# Mutating a nanobody against proteic killer suppression protein

The target is proteic killer suppression protein: MIISITHKGLRQFWENDDPSLLPTAYIEKIRRILYLLNHQSPLRELQLLRRYRLHRLTGNLEDYWSLHITPNYRIIFRIVDDDVHLVNFLDYHNKKSKL

The starting nanobody, numbered sequentially along its chain: QVQLVESGGGSVQAGGSLRLSCAASGNTWRIVDLGWFRQAPGKEREGVAALDRDWGSTYYADSVKGRFTVSLDNAKNTVYLQMNSLKPEDTALYYCAATGVGDAPGLGLSSSYRYWGQGTQVTVSA

Backbone model:
């Protein structure tokens, strides 16, 4: 279950169905990812879906998991007892990779 | 919830071409893979072509490789099947199908698909 979302664009999309701060071409894919994160066992279900490339992050974000929207757009989150926390949207187009 | 509607079927002579369309409506964000199946009279339904919405990966049955092309217009929620060099053996009822959120990849396996259209007839005369 999604407990908290730190990214303003994701939060307003999840809570109010307002996609205006998210990339238009990927709104449907982002909705599918949020739907899966809000499931009862999100890690187990997402690990079976190779298309999202679920993996642990390292370094400064070592407590986070990452999902691919694109090679440059990611959704990251922390998970405790199947509850999903601190959901964030990252754009790596102008940033160094954090793996 | 999700509706799939095929169009573009018809009759054509061998060697001809047809383009099938499948328009998706309703909760289209739930759709992941899109595929085409066909069933000739007295035969089992078989996978023809499929496309992954997220990666653009495609599948083709060996019998149609090089003749058929699947493509997608995400803005219109419409998948196409371009059928060239048609043969009498391609005569069948053609179905559009889709996998949903959380489903395994569909490929050519009809059991992997949860949403189905009503079909459009393609008839190829010698």
């Amino acid at each position: 279950m999604i407990i908290s979302i730190t990214h303003k664009g994701l939060r307003q999309f999840w809570e109010n169905d307002d996609p205006s701060l998210l990339p238009t071409a990927y709104i449907e894919k982002i909705r599918r990812i949020l739907y899966l994160l809000n499931h009862q066992s999100p890690l187990r279900e997402l690990q079976l879906l190779r298309r999202y490339r679920l993996h642990r992050l390292t370094g400064n974000l070592e407590d986070y998991w990452s999902l691919h929207i694109t090679p440059n757009y990611r959704i990251i989150f922390r998970i405790v007892d199947d509850d999903v926390h601190l959901v964030n949207f990252l754009d790596y187009h102008n940033k160094k990779s954090k793996l | 919830q999700v509706q799939l509607v095929e169009s573009g079927g018809g009759s054509v002579q061998a060697g001809g071409s047809l383009r099938l369309s499948c328009a998706a409506s309703g909760n289209t964000w739930r759709i992941v893979d899109l595929g085409w199946f066909r069933q000739a009279p007295g035969k089992e339904r078989e996978g023809v072509a499929a496309l992954d919405r997220d990666w653009g990966s495609t599948y083709y049955a060996d019998s149609v490789k090089g003749r058929f092309t699947v493509s997608l217009d995400n803005a219109k929620n419409t998948v196409y099947l371009q059928m060239n060099s048609l043969k009498p053996e391609d005569t069948a009822l053609y179905y559009c199908a889709a996998t949903g959120v959380g489903d395994a990849p569909g490929l050519g396996l009809s059991s992997s698909y949860r949403y189905w259209g009503q079909g459009t007839q393609v008839t190829v005369s010698a």

All structures and outcomes here are computational predictions, and none has been confirmed by experiment.

## CDR1 and CDR2 at the target's arginines

The first variant, R30L and D33A in CDR1 with G102L in CDR3, underperforms the starting design in silico. L102 rests against target L36, which glycine only grazed, while position 30 stays peripheral. A33 gives up the salt bridge to target R51, and the hydrogen bonds from binder T28 to target E28 and from binder W55 to the R51 backbone also disappear. These polar losses may outweigh the new packing.

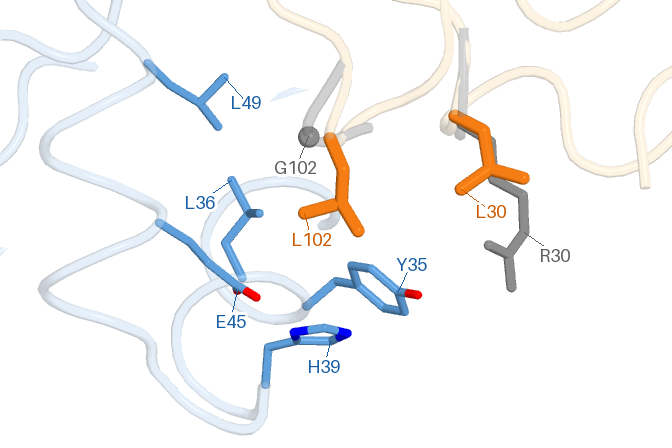
G102L and R30L near target Y35, L36 and H39, with old side chains gray, new ones orange and target residues blue. Throughout, dashed lines are the polar contacts of just the one model drawn; the description keeps to bonds found in a majority of the models.

With D33Q, D52Y and D54Q, the nanobody is predicted to bind far more weakly than the start, and it has no reliable placement on the target. Each original aspartate pairs with target R51, and D54 in CDR2 also pairs with target R32. Neutral replacements cannot form salt bridges, so lost charge complementarity is a likely cause.

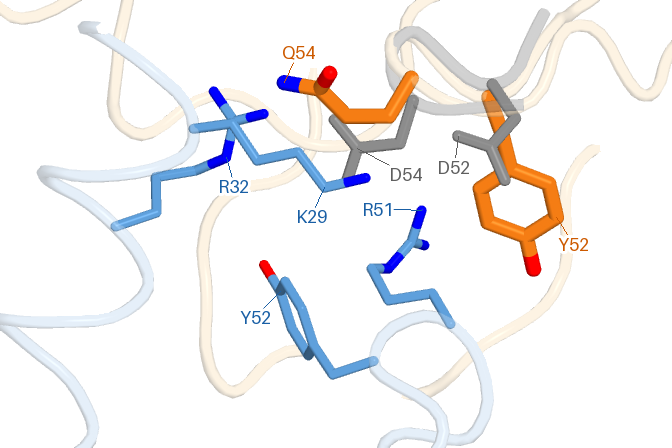
D54Q and D52Y laid onto the earlier pose, near target R32 and R51.

The combination of R53K, D54E and V101L underperforms heavily in silico. In the starting design, binder R53 pairs with target E28, and V101 in CDR3 lies against target R32, Y35 and L36. Each mutation preserves chemical character, yet the binding mode becomes uncertain, suggesting that length and shape matter somewhere in this set.

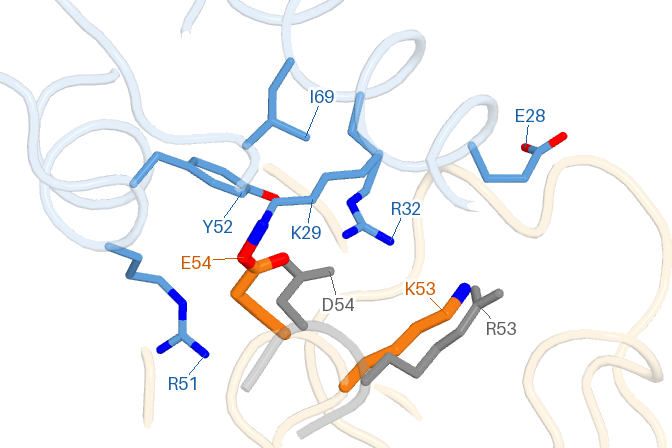
D54E and R53K beside target E28, K29, R32 and R51.

## Along the target helix from E28 to H39

Next come W29K, W55Y and V101E, which together are predicted to bind much more weakly. Binder W29 normally spreads across target E28, R31, R32 and Y35, while binder W55 hydrogen bonds to the backbone of target R51. No dependable complex emerges, plausibly because charged residues at 29 and 101 are poor substitutes for nonpolar surface against the helix.

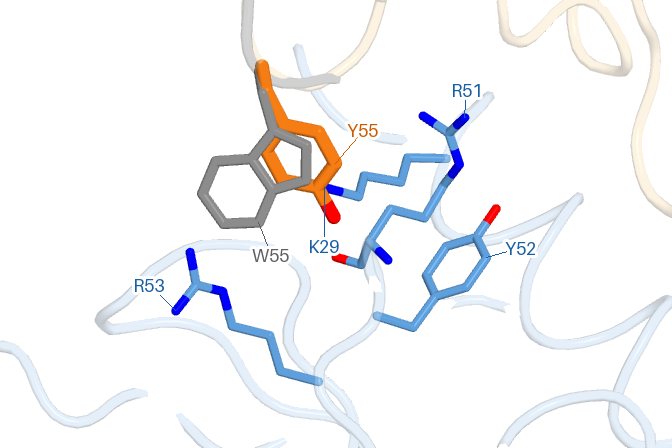
W55Y laid onto the earlier pose, near target R51 and Y52.

A variant carrying D33V, R53F and V101K also underperforms by a wide margin in silico, with its position unresolved. It removes charged partners of target R51 and E28. It would also put a lysine near target R32, where repulsion could replace the valine's packing.

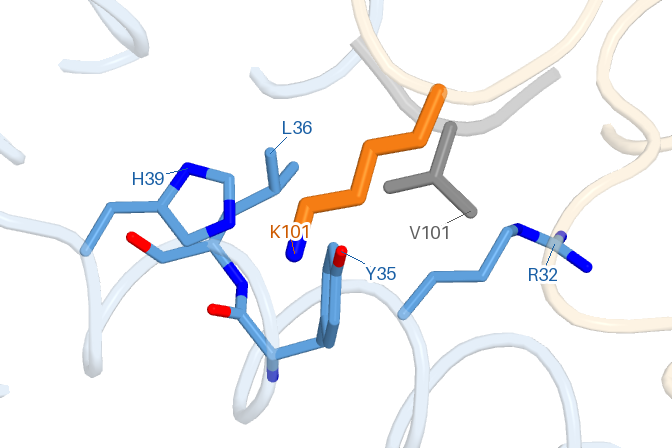
V101K overlaid on the earlier pose, beside target R32, Y35 and L36.

D33L, R53Y and D54E give a nanobody predicted to bind far more weakly. Leucine and tyrosine cannot reproduce the salt bridges to target R51 and E28, and glutamate moves the charge at 54 outward by a carbon. Without a trustworthy structure, these possible causes cannot be told apart.

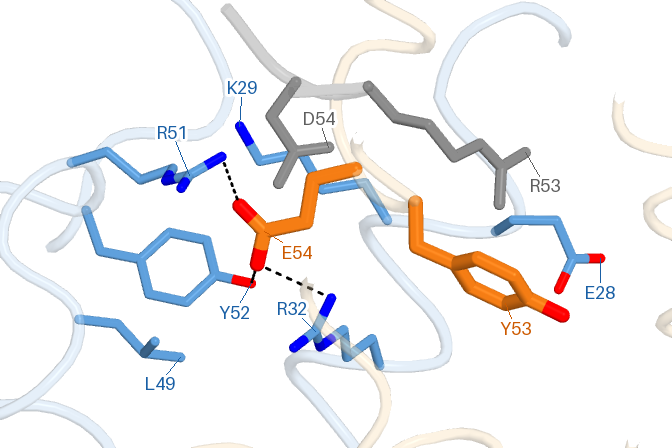
D54E and R53Y near target E28, R32 and R51.

## CDR1 between target R32 and R51

Introducing I31W, D33W and D54Y makes the design underperform severely in silico. Binder I31 originally hydrogen bonds to target R32 through backbone, while D33 and D54 pair with target R51. The variant finds no clear placement, perhaps because large rings crowd this region while removing its negative charge.

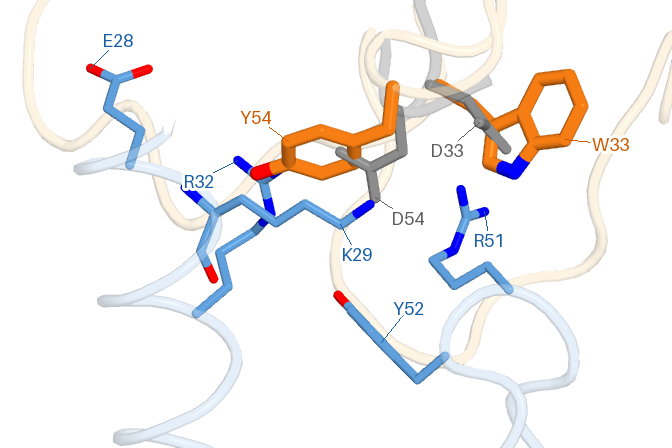
D54Y and D33W laid onto the earlier pose, near target R32, R51 and Y52.

The I31L, V32P and V101A variant is predicted to bind much more weakly, and its docking is uncertain. Binder V32 ordinarily leans on target R51, and proline there could distort CDR1 by restricting the backbone. Alanine at 101 would also cover less of the target helix than valine does.

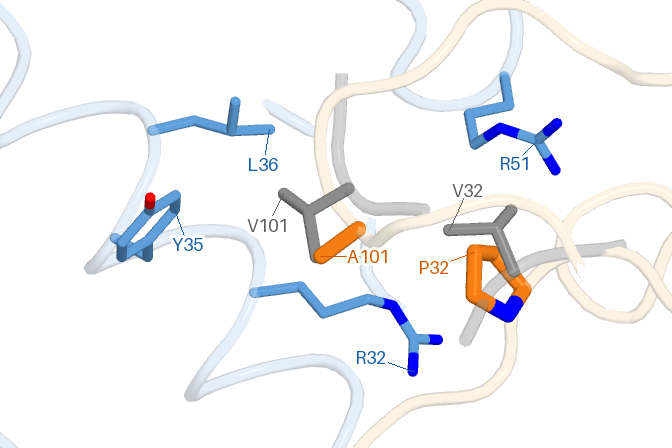
V101A and V32P overlaid on the earlier pose, with target R32, Y35, L36 and R51.

Together, T28V, I31A and D33L greatly underperform the start in silico. Valine lacks the hydroxyl that binder T28 can offer target E28, alanine shrinks position 31, and leucine cannot pair with target R51. The new contacts cannot be modelled reliably, so lost polar interactions are only one possible explanation.

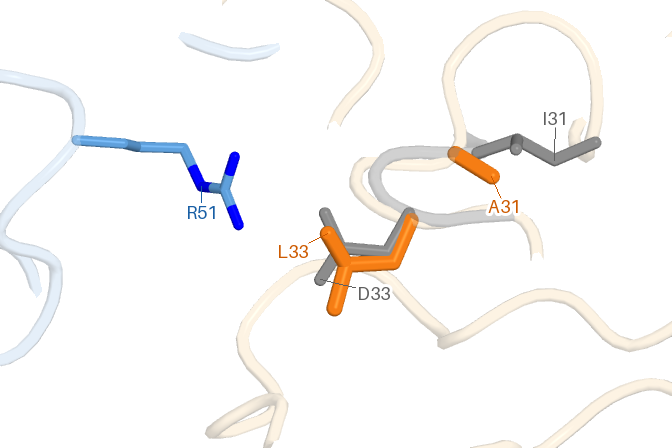
I31A and D33L laid onto the earlier pose, beside target R51.

## CDR3 and its neighbours, from target Y35 to R51

With D33W, G102W and D103V, the design is again predicted to bind far more weakly. Binder G102 and D103 originally just brush target L49, so they have little direct contact to lose. The lack of a settled complex may instead reflect tryptophan's bulk, an altered loop shape or the missing charge at 33.

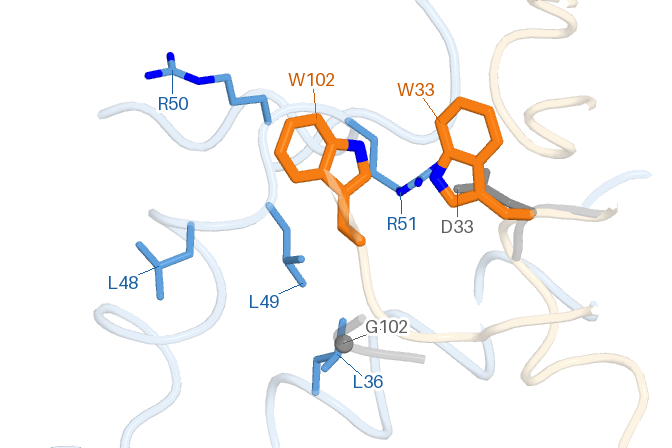
G102W and D33W overlaid on the earlier pose, near target L36, L49 and R51.

The variant with R30L, G102L and D103E outperforms the start in silico. L102 now sits against target Y35 and H39, whose rings suit a nonpolar side chain, while L30 and E103 make only glancing contact. Binder D54 also gains a backbone hydrogen bond with target K29, plus packing and a hydrogen bond with target Y52.

The first variant shares both leucines, so they do not guarantee a gain: keeping D33, adding E103 or both makes the difference here. This becomes the best design so far, and all three mutations carry forward.

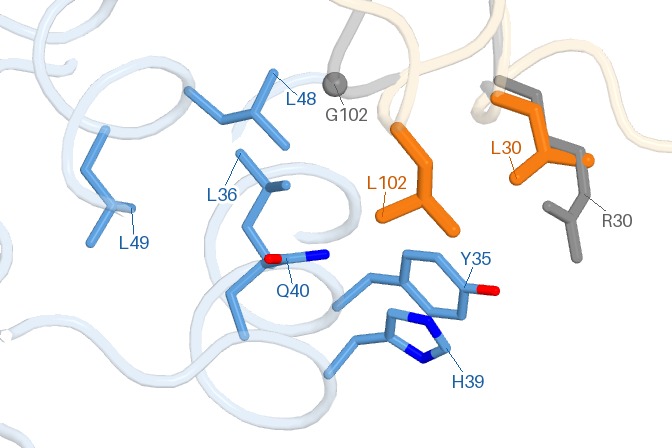
G102L and R30L beside target Y35, L36 and H39.

On that background, V32A, R53T and L102G underperform sharply in silico, leaving no credible binding mode. The mutations trim the side chain against target R51, remove the salt bridge to target E28 and undo the leucine packing on target Y35 and H39. The starting design docks with G102, so that reversion alone seems an incomplete explanation.

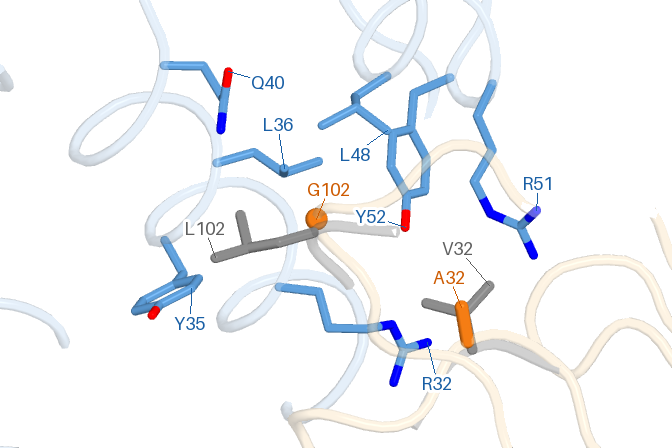
L102G and V32A laid onto the earlier pose, near target Y35, L36 and R51.

A nanobody with T28S, V32L and L102V is predicted to bind much more weakly than the best design so far. Binder T28 by now only skims target E28, which points suspicion at the other positions. Leucine may fit poorly against target R51, and valine may fall short of target Y35 and H39, but the structure is too uncertain to tell.

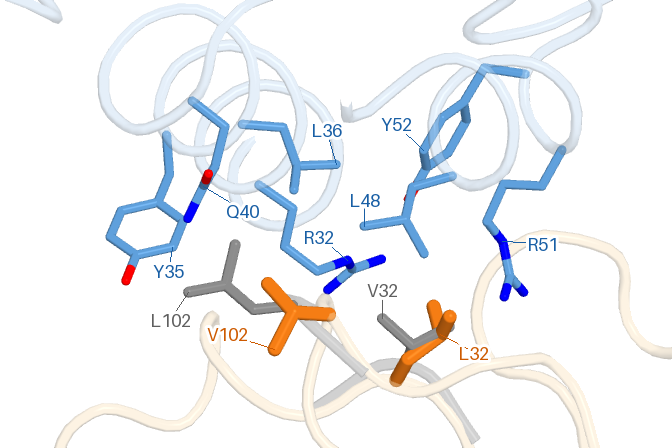
L102V and V32L near target Y35, L36 and R51.

## The loops around target R32 and R51

W29Q, D52S and A104P together underperform markedly in silico, with no well-defined complex. Glutamine lacks the broad ring that covers the target helix, and serine cannot keep the salt bridge to target R51. Binder A104 only grazes target Q47 and L48, though proline there could reshape CDR3.

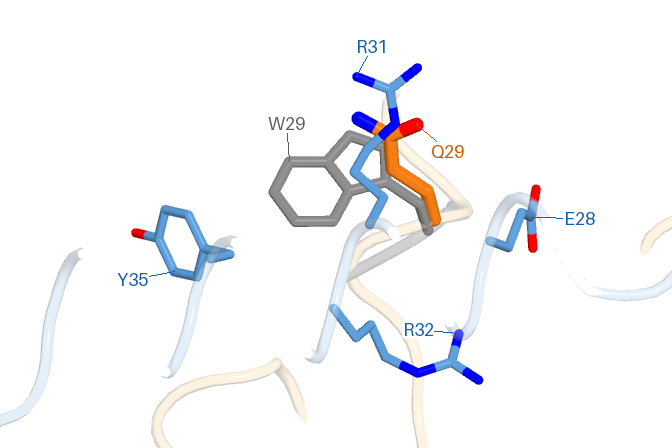
W29Q overlaid on the earlier pose, against target E28, R31, R32 and Y35.

The D33S, D52N and V101P variant is predicted to bind far more weakly and cannot be placed with confidence. Serine and asparagine remain polar but offer target R51 no negative charge. Proline may also disturb the backbone that holds position 101 against target R32, Y35 and L36.

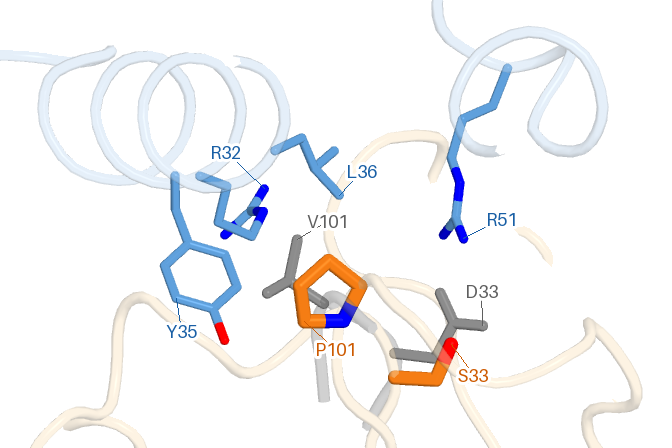
V101P and D33S beside target R32, Y35, L36 and R51.

Combining D33A, T99I and P105G yields a variant that outperforms the best design so far in silico. A33 loses the salt bridge to target R51, G105 loses proline's light contact with target Q47, L48 and R51, and position 99 has no consistent target contact before or after. Binder V32, however, gains a backbone hydrogen bond with R51.

The contacts do not fully explain the gain, and a change in how the loops settle is one possibility. The D33 salt bridge is evidently dispensable in this setting, even though D33A is also part of the first variant. All three mutations carry forward.

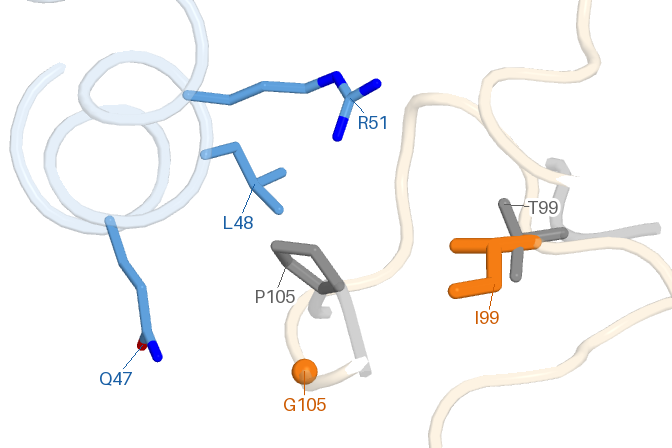
P105G and T99I with target Q47, L48 and R51.

Adding T28S, D52I and D54E to this design makes it underperform drastically in silico, and its placement becomes unreliable. Binder T28 has no lasting contact to lose, but with D33 gone, D52I strips still more charge from around target R51. Binder D54 fits among target K29, R32, R51 and Y52, an arrangement that the longer glutamate may be unable to match.

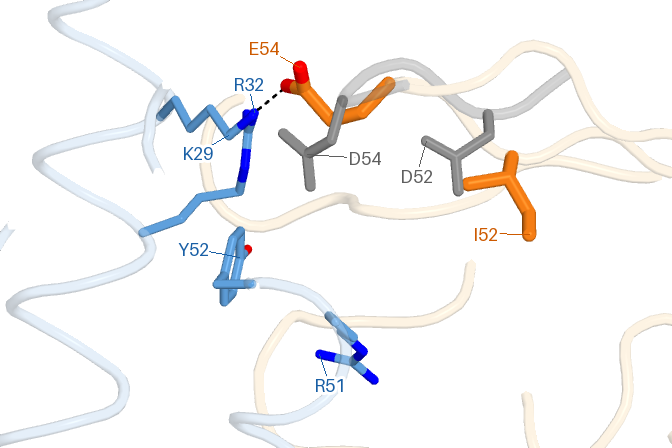
D54E and D52I among target K29, R32, R51 and Y52.

With I31L, V32A and L102Y, the nanobody is predicted to bind much more weakly, and it shifts on the target. Y102 lies against target E45, L48 and L49 instead of Y35 and H39. A32 keeps its contacts with target R51, but binder positions 29 and 31 lose their backbone hydrogen bonds with target R32. Binder W29 slides from target E28 and R31 toward L36 and H39, and binder N74 meets E28. The new packing apparently does not make up for the old.

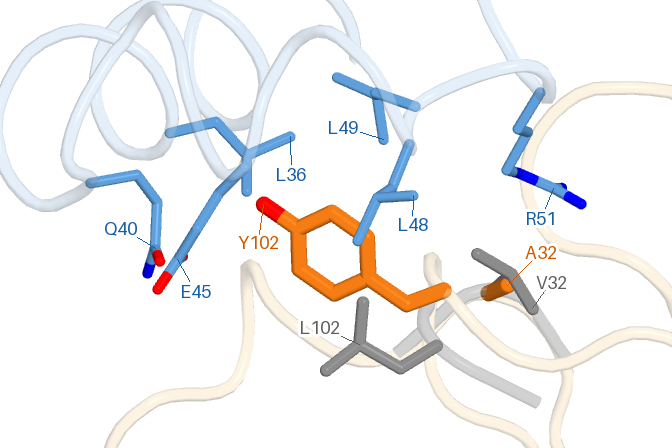
L102Y and V32A near target E45, L48, L49 and R51, with the old binder laid onto the new pose.

## The interface as a whole

The best design overall carries R30L, D33A, T99I, G102L, D103E and P105G. It is predicted to bind far more tightly than the start, with moderate confidence in the modelled interface.

Its sequence is: QVQLVESGGGSVQAGGSLRLSCAASGNTWLIVALGWFRQAPGKEREGVAALDRDWGSTYYADSVKGRFTVSLDNAKNTVYLQMNSLKPEDTALYYCAAIGVLEAGGLGLSSSYRYWGQGTQVTVSA

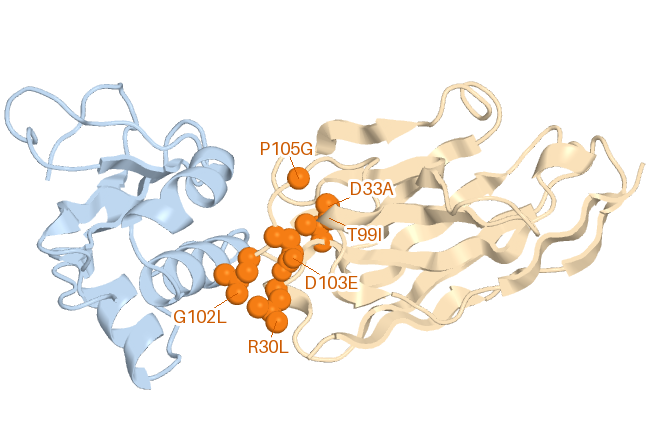
The whole final complex, with the target pale blue, the binder pale orange and side chains that differ from the start as orange spheres.

The predictions favor nonpolar cover along the target helix: tryptophan at binder position 29 across target E28 to Y35, valine at 101 against target R32, Y35 and L36, and leucines at 30 and 102 around Y35. Binder A104 adds packing on target Q47.

They also favor short acidic side chains at the target's arginines, with binder D52 pairing with R51 and binder D54 bridging R32 and R51. Binder R53 supplies a positive partner for target E28 despite lying near R32. Binder W55 hydrogen bonds to the R51 backbone and rests on target Y52 and H68, while binder W29, I31 and V32 hold CDR1 to the arginines through backbone hydrogen bonds. Position 33 can do without its charge, at least alongside I99 and G105.

Because mutations always come in groups, individual preferences remain inferences. The predictions argue against neutralizing binder D52 or D54, replacing W29, putting charge at 101, or introducing aromatic bulk or proline into the closely fitted parts of the loops. Even conservative changes such as D54E, I31L and V32L appear only in variants predicted to bind much more weakly, so this target seems to want the right side-chain shape as well as matching chemistry.